The starting design is a 64-residue minibinder that lays three β-strands against the strands and loops of its target, a translation elongation factor EFTu-like domain-containing protein.

Target: MDNNKTKIGKITHFFDNILVAVLELTDGSVKIGDTIFIGQEETGFDQKVSSMQVDHQSVDEAKKGDEVGLKVDQAVKKGDIVYKV

Starting binder: MEKEVKATLWFLIVDKKNKPSLGFEKFEVIAPKKDLEKLKEIVKELLEKEGYIVIQSDPVVEEN

Predicted starting complex, target first:
Amino acid sequence: MDNNKTKIGKITHFFDNILVAVLELTDGSVKIGDTIFIGQEETGFDQKVSSMQVDHQSVDEAKKGDEVGLKVDQAVKKGDIVYKV
Amino acid sequence: MEKEVKATLWFLIVDKKNKPSLGFEKFEVIAPKKDLEKLKEIVKELLEKEGYIVIQSDPVVEEN
């Protein structure tokens, strides 16, 4: 049903005041409009990517090697794996 | 000499001086663990003097 998830990176920090996570793109890229899955199969969640910040700038696409500021729908933790669905 | 640790000082910021934008900064430091909060406050004050609003700041000790 949705077993074709591709790892793109991991969470390196979470700012809980306004639910912003830092995503290190270790393996893949991500674009505005993509759906990502954060965390483990049983406890993780899907969300759409609606805004991304790289080097203090909004971007439409973030590439492998980038560190991305990402608004998240739920709390996350350092080490959570992120997939593109 | 006090034991030093590696740490990352994370800052969530907004630049309202020019064009409002959300961003983050990180600074890697090697310092005694007891000094990390003071270093965080020093960096926060420098960012505020440069026209940033600091929404959140977190010192995170790294392992090893």
């Amino acid at each position: 049903m949705d077993n074709n998830k591709t790892k793109i990176g991991k969470i390196t920090h979470f700012f809980d005041n306004i639910l912003v996570a830092v995503l290190e793109l270790t393996d893949g890229s991500v674009k505005i409009g993509d759906t990502i899955f954060i965390g483990q199969e049983e406890t993780g969640f899907d969300q759409k990517v609606s805004s991304m910040q790289v080097d203090h700038q909004s971007v439409d696409e973030a590439k492998k090697g980038d560190e991305v500021g990402l608004k998240v729908d739920q709390a996350v933790k350092k080490g959570d794996i992120v997939y593109k669905v | 000499m006090e034991k030093e640790v590696k740490a990352t000082l994370w800052f969530l910021i907004v630049d309202k001086k020019n064009k409002p934008s959300l961003g983050f900064e990180k600074f890697e430091v090697i310092a005694p663990k007891k000094d990390l909060e003071k270093l965080k406050e020093i960096v926060k004050e420098l960012l505020e003097k440069e026209g940033y609003i600091v929404i959140q700041s977190d010192p995170v000790v790294e392992e090893n």

The binder's Trp10, Leu12, Leu22 and Phe24 cover a hydrophobic patch around target Phe15, Ile18, Val20 and Val22, with polar contacts nearby. All structures and effects on binding described here come from computer modelling rather than measurement. Each mutant is built on and compared with the template, the best design so far.

## Mutant 1: E25T+Q56R

Binder Glu25 hydrogen-bonds to target His56, while binder Gln56 rests on target Phe15 and hydrogen-bonds to Asp16 and Asn17. Replacing both is expected to reduce affinity. No reliable pose emerges, but threonine may be too short, and arginine too long, to keep those bonds.

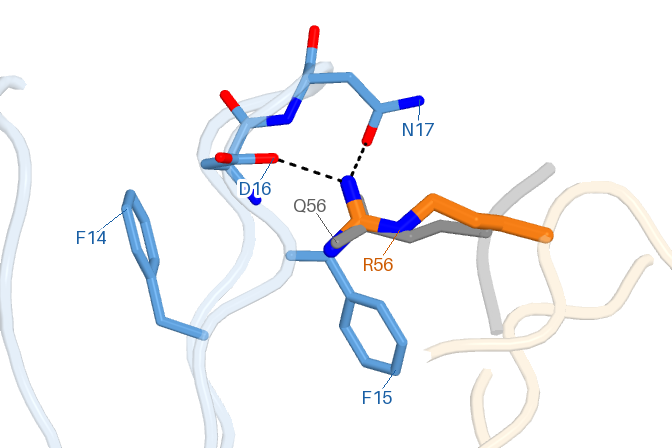
Q56R, with the old side chain in gray, the new in orange, and target Phe14, Phe15, Asp16 and Asn17 in blue. Each close-up shows one of several predicted models, with close polar atoms joined by dashes; the text follows the consensus of the predictions, so the two can differ.

## Mutant 2: S21Q+Q56R

Q56R returns with a mutation of binder Ser21, which grazes target His56. Predicted affinity falls sharply, and the binder's placement is uncertain. Losing glutamine's hydrogen bonds could explain both results, although Q56R is never tested alone.

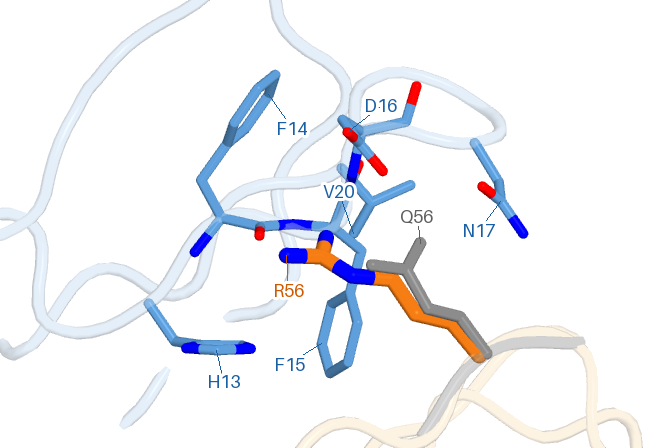
Q56R laid onto the template's pose, near target Phe15, Asp16 and Asn17.

## Mutant 3: W10Y+G23L+F24V

Binder Trp10 and Phe24 both press against target Phe15 and Val22, and binder Gly23 brushes target His56. This trio is expected to reduce affinity greatly. The model settles on no clear complex, perhaps because tyrosine and valine cover less of the patch.

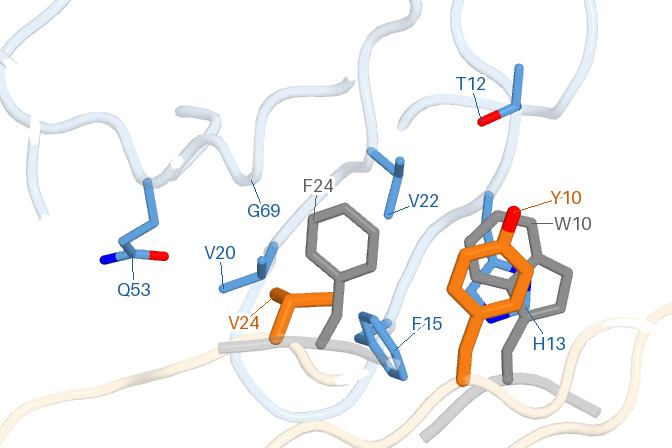
W10Y+F24V beside target His13, Phe15, Val22 and Gly69.

## Mutant 4: L12V+L22V

Both binder leucines touch target Ile18, and Leu12 also reaches target Phe15 and Val20. Lower affinity is expected, with no dependable pose. Valine is hydrophobic but shorter, so reach may matter at one or both sites.

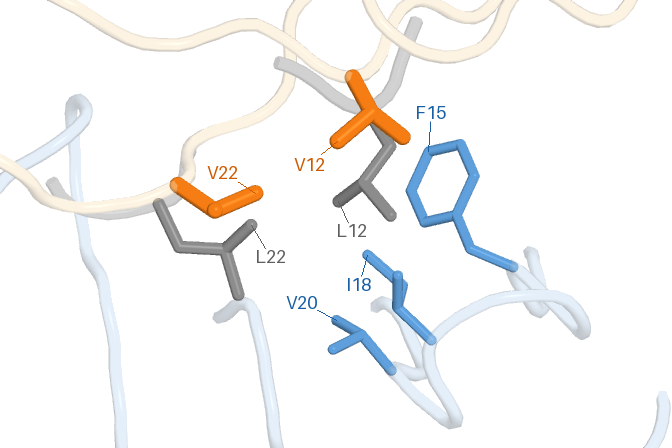
L12V+L22V with target Phe15, Ile18 and Val20.

## Mutant 5: F11Y+E50Q+E62D

In the binder, Phe11 skims target Phe15, helical Glu50 has no lasting target contact, and Glu62 forms a salt bridge with target Lys78. The combination is expected to enhance affinity and becomes the template. Tyr11 still only skims the target and Asp62 loses the bridge, so the contacts do not explain the gain.

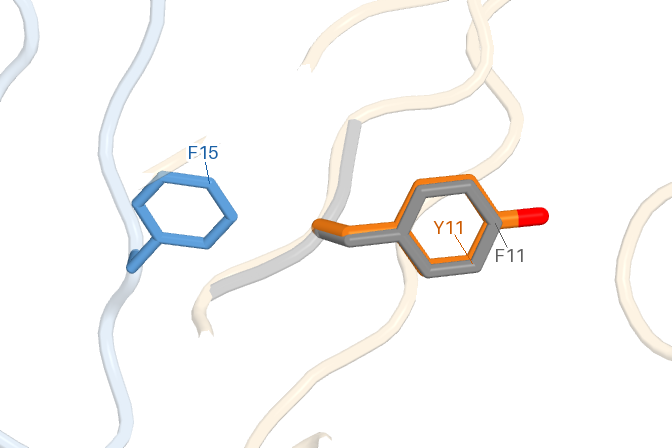
F11Y next to target Phe15.

## Mutant 6: W10M+V60T

Binder Trp10 now spans target Thr12, His13, Phe15 and Val22, while binder Val60 just reaches target His13. A large reduction in affinity is expected. The pose is unresolved, but flexible methionine is probably a poor substitute for tryptophan's broad, flat ring.

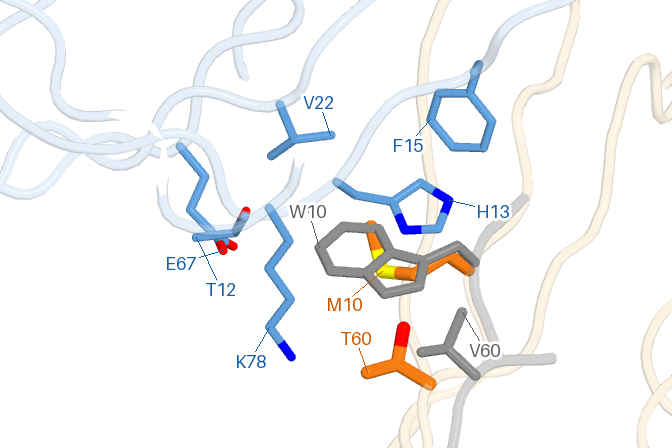
W10M+V60T near target Thr12, His13, Phe15 and Val22.

## Mutant 7: F24Y+E25N+D58F

Binder Phe24 lies against target Phe15, Val22 and Glu67 through Gly69. Binder Glu25 and Asp58 hydrogen-bond to target His56 and His13, respectively. These mutations are expected to reduce affinity markedly and yield no trustworthy pose. Tyrosine's hydroxyl may fit poorly in a nonpolar site, or the histidines may lose their partners.

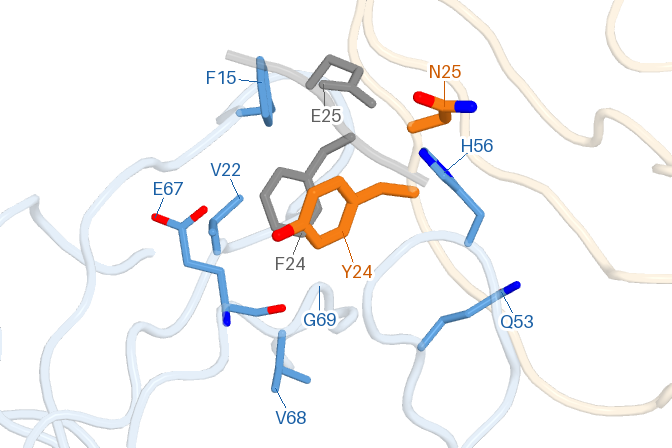
F24Y+E25N among target Phe15, Val22, His56 and Glu67.

## Mutant 8: P20S+G23S

Binder Pro20 sits in a loop without steady target contact, and Gly23 lightly touches target His56. Affinity is predicted to drop steeply, and no convincing pose remains. Such sparse contacts offer little explanation, though replacing proline or glycine can alter backbone shape.

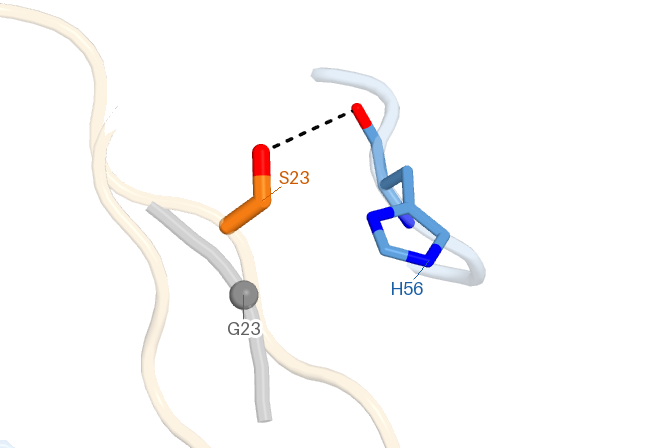
G23S beside target His56.

## Mutant 9: L12D+F24A

Binder Leu12 and Phe24 together cover target Phe15, Ile18, Val20 and Val22. The pair of mutations is expected to reduce affinity severely. The binder cannot be placed reliably, plausibly because aspartate brings charge onto a hydrophobic surface while alanine leaves a gap.

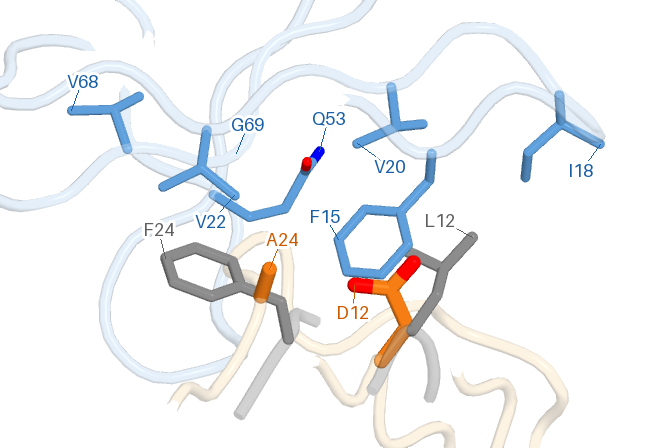
L12D+F24A laid onto the template's pose, with target Phe15, Ile18, Val20 and Val22.

## Mutant 10: I13M+P20S

Binder Ile13 leans on target His56, whereas binder Pro20 has no regular partner on the target. Enhanced affinity is expected, and both mutations enter the template. Met13 keeps the histidine contact and Ser20 adds none. Elsewhere, binder Ser21 loses a hydrogen bond to that histidine's backbone, and binder Tyr52 stops packing against the same residue.

Methionine may fit more comfortably, but the contacts leave the gain unexplained. Tolerance of P20S here suggests that G23S was the greater problem in mutant 8.

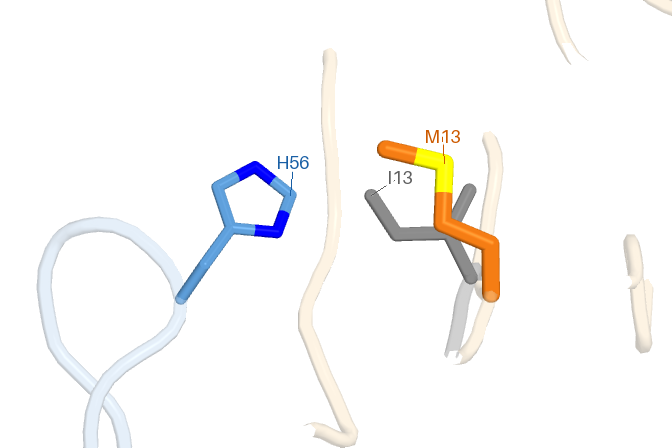
I13M next to target His56.

## Mutant 11: L12Y+K26Y+D62Y

Binder Leu12 sits on the hydrophobic patch, Lys26 pairs with target Glu67, and binder Asp62 makes no stable target contact. Three tyrosines here are expected to reduce affinity substantially. With the pose uncertain, crowding of the patch and loss of the salt bridge are both possible causes.

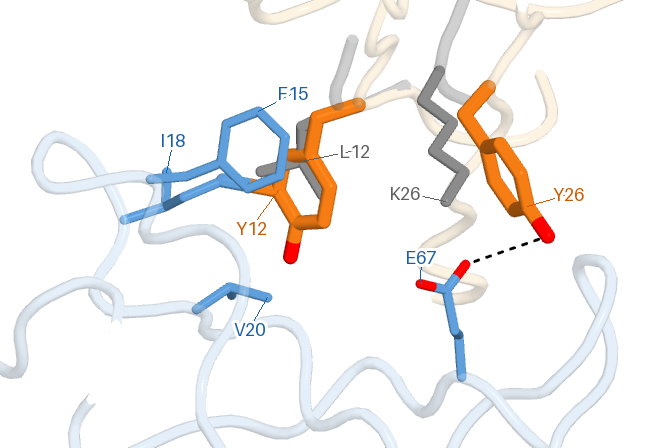
L12Y+K26Y with target Phe15, Ile18, Val20 and Glu67.

## Mutant 12: F24N+Q56M

Binder Phe24 contacts target Phe15 and Val22, and binder Gln56 hydrogen-bonds to the target's Asp16–Asn17 loop. The prediction is much lower affinity, without a well-defined complex. The chemistry seems mismatched twice: polar asparagine faces a nonpolar surface, and methionine cannot reproduce an amide's hydrogen bonds.

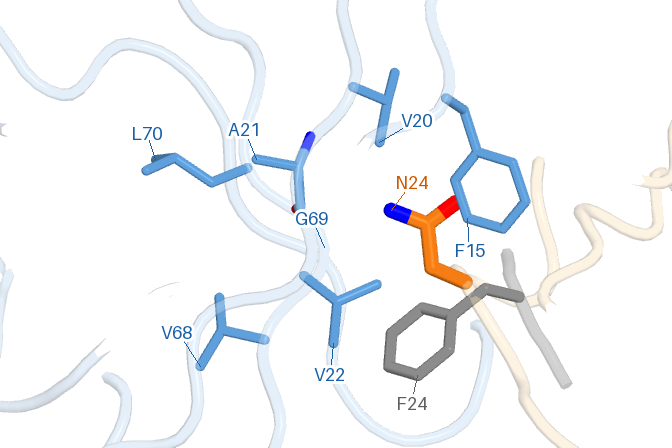
F24N laid onto the template's pose, near target Phe15, Val22, Val68 and Gly69.

## Mutant 13: M1S+S57A

Neither Met1 at the binder's N-terminus nor Ser57 in its third strand contacts the target consistently. Mutating both is expected to enhance affinity, so this becomes the template. The new residues make no steady target contact either, so any benefit is presumably indirect, perhaps through the binder's own fold.

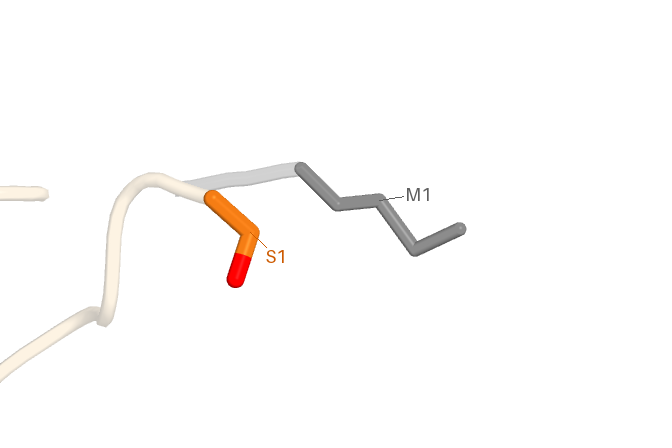
M1S, with the previous binder laid onto the new pose and no target residue close enough to draw.

## Mutant 14: D58P+V60M

Binder Asp58 hydrogen-bonds to target His13, which binder Val60 only grazes. This mutant is expected to have far lower affinity and lacks a credible pose. Proline cannot offer aspartate's side-chain hydrogen bonding and may also distort the strand.

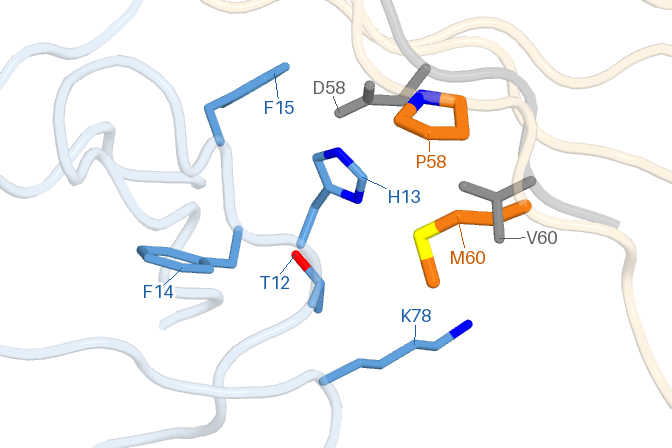
D58P+V60M laid onto the template's pose, near target Thr12, His13 and Phe14.

## Mutant 15: Q56H+D58N

Binder Gln56 bonds to target Asp16 and Asn17, and binder Asp58 to target His13. The mutations are expected to reduce affinity strongly, leaving the pose in doubt. Both replacements are polar, which suggests that exact geometry or charge matters at one or both positions.

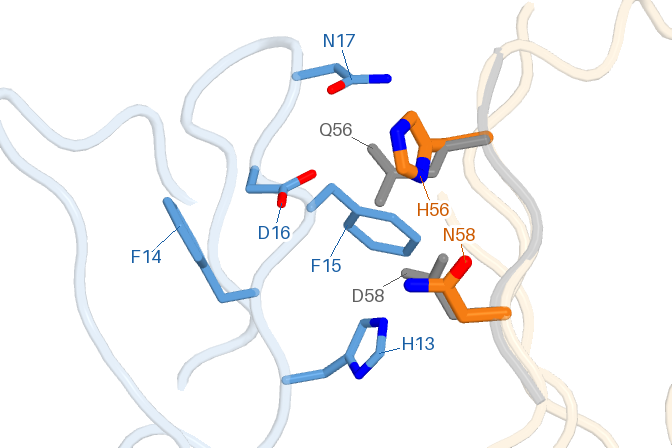
Q56H+D58N beside target His13, Phe15, Asp16 and Asn17.

## Mutant 16: M13S+Q56I

Binder Met13 rests against target His56, while binder Gln56 engages the target's Asp16–Asn17 loop. A steep loss of affinity is expected, with no reliable pose. Serine may be too small to reach the histidine, and isoleucine's side chain cannot form hydrogen bonds.

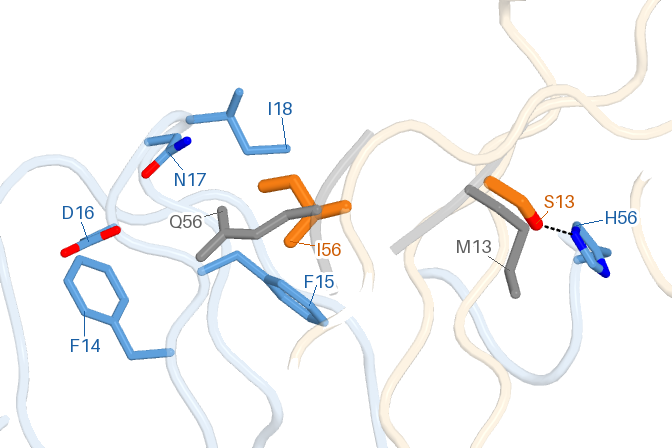
M13S+Q56I with target Phe15, Asp16, Asn17 and His56.

## What the predictions favor

The best design is mutant 13, which carries M1S+F11Y+I13M+P20S+E50Q+S57A+E62D. Together these are expected to enhance affinity greatly over the start, and the interface is modelled with confidence.

Final binder: SEKEVKATLWYLMVDKKNKSSLGFEKFEVIAPKKDLEKLKEIVKELLEKQGYIVIQADPVVDEN

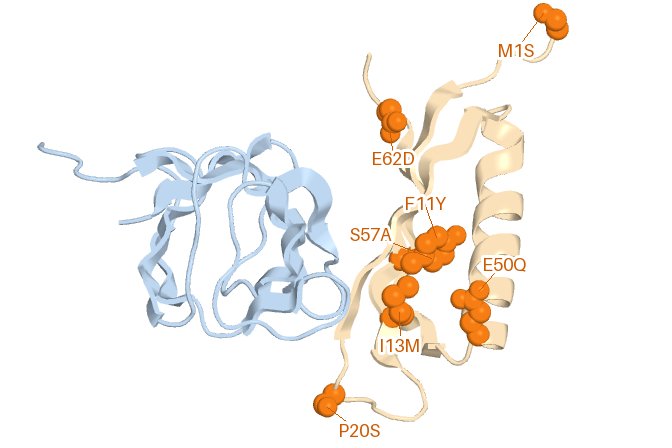
The final complex, with the target pale blue, the binder pale orange, and side chains that differ from the start as orange spheres.

The predictions favor a binder that covers the target's hydrophobic patch with large aromatics at Trp10 and Phe24 and leucines at positions 12 and 22. Around these, they favor specific polar partners: Gln56 for target Asp16 and Asn17, Asp58 for target His13, Glu25 for target His56, and Lys26 for target Glu67. Binder Met13 adds packing on target His56, and backbone hydrogen bonds link binder Phe24 and Ile55 to target His56 and Asn17, respectively.

Because mutations always come in groups, each position's role is an inference. The predictions argue against shrinking the central hydrophobic residues or making them polar, replacing those polar partners, adding a side chain at binder Gly23, or putting proline in the third strand. Every predicted gain keeps the central contacts and changes residues at the edge of the interface or beyond it.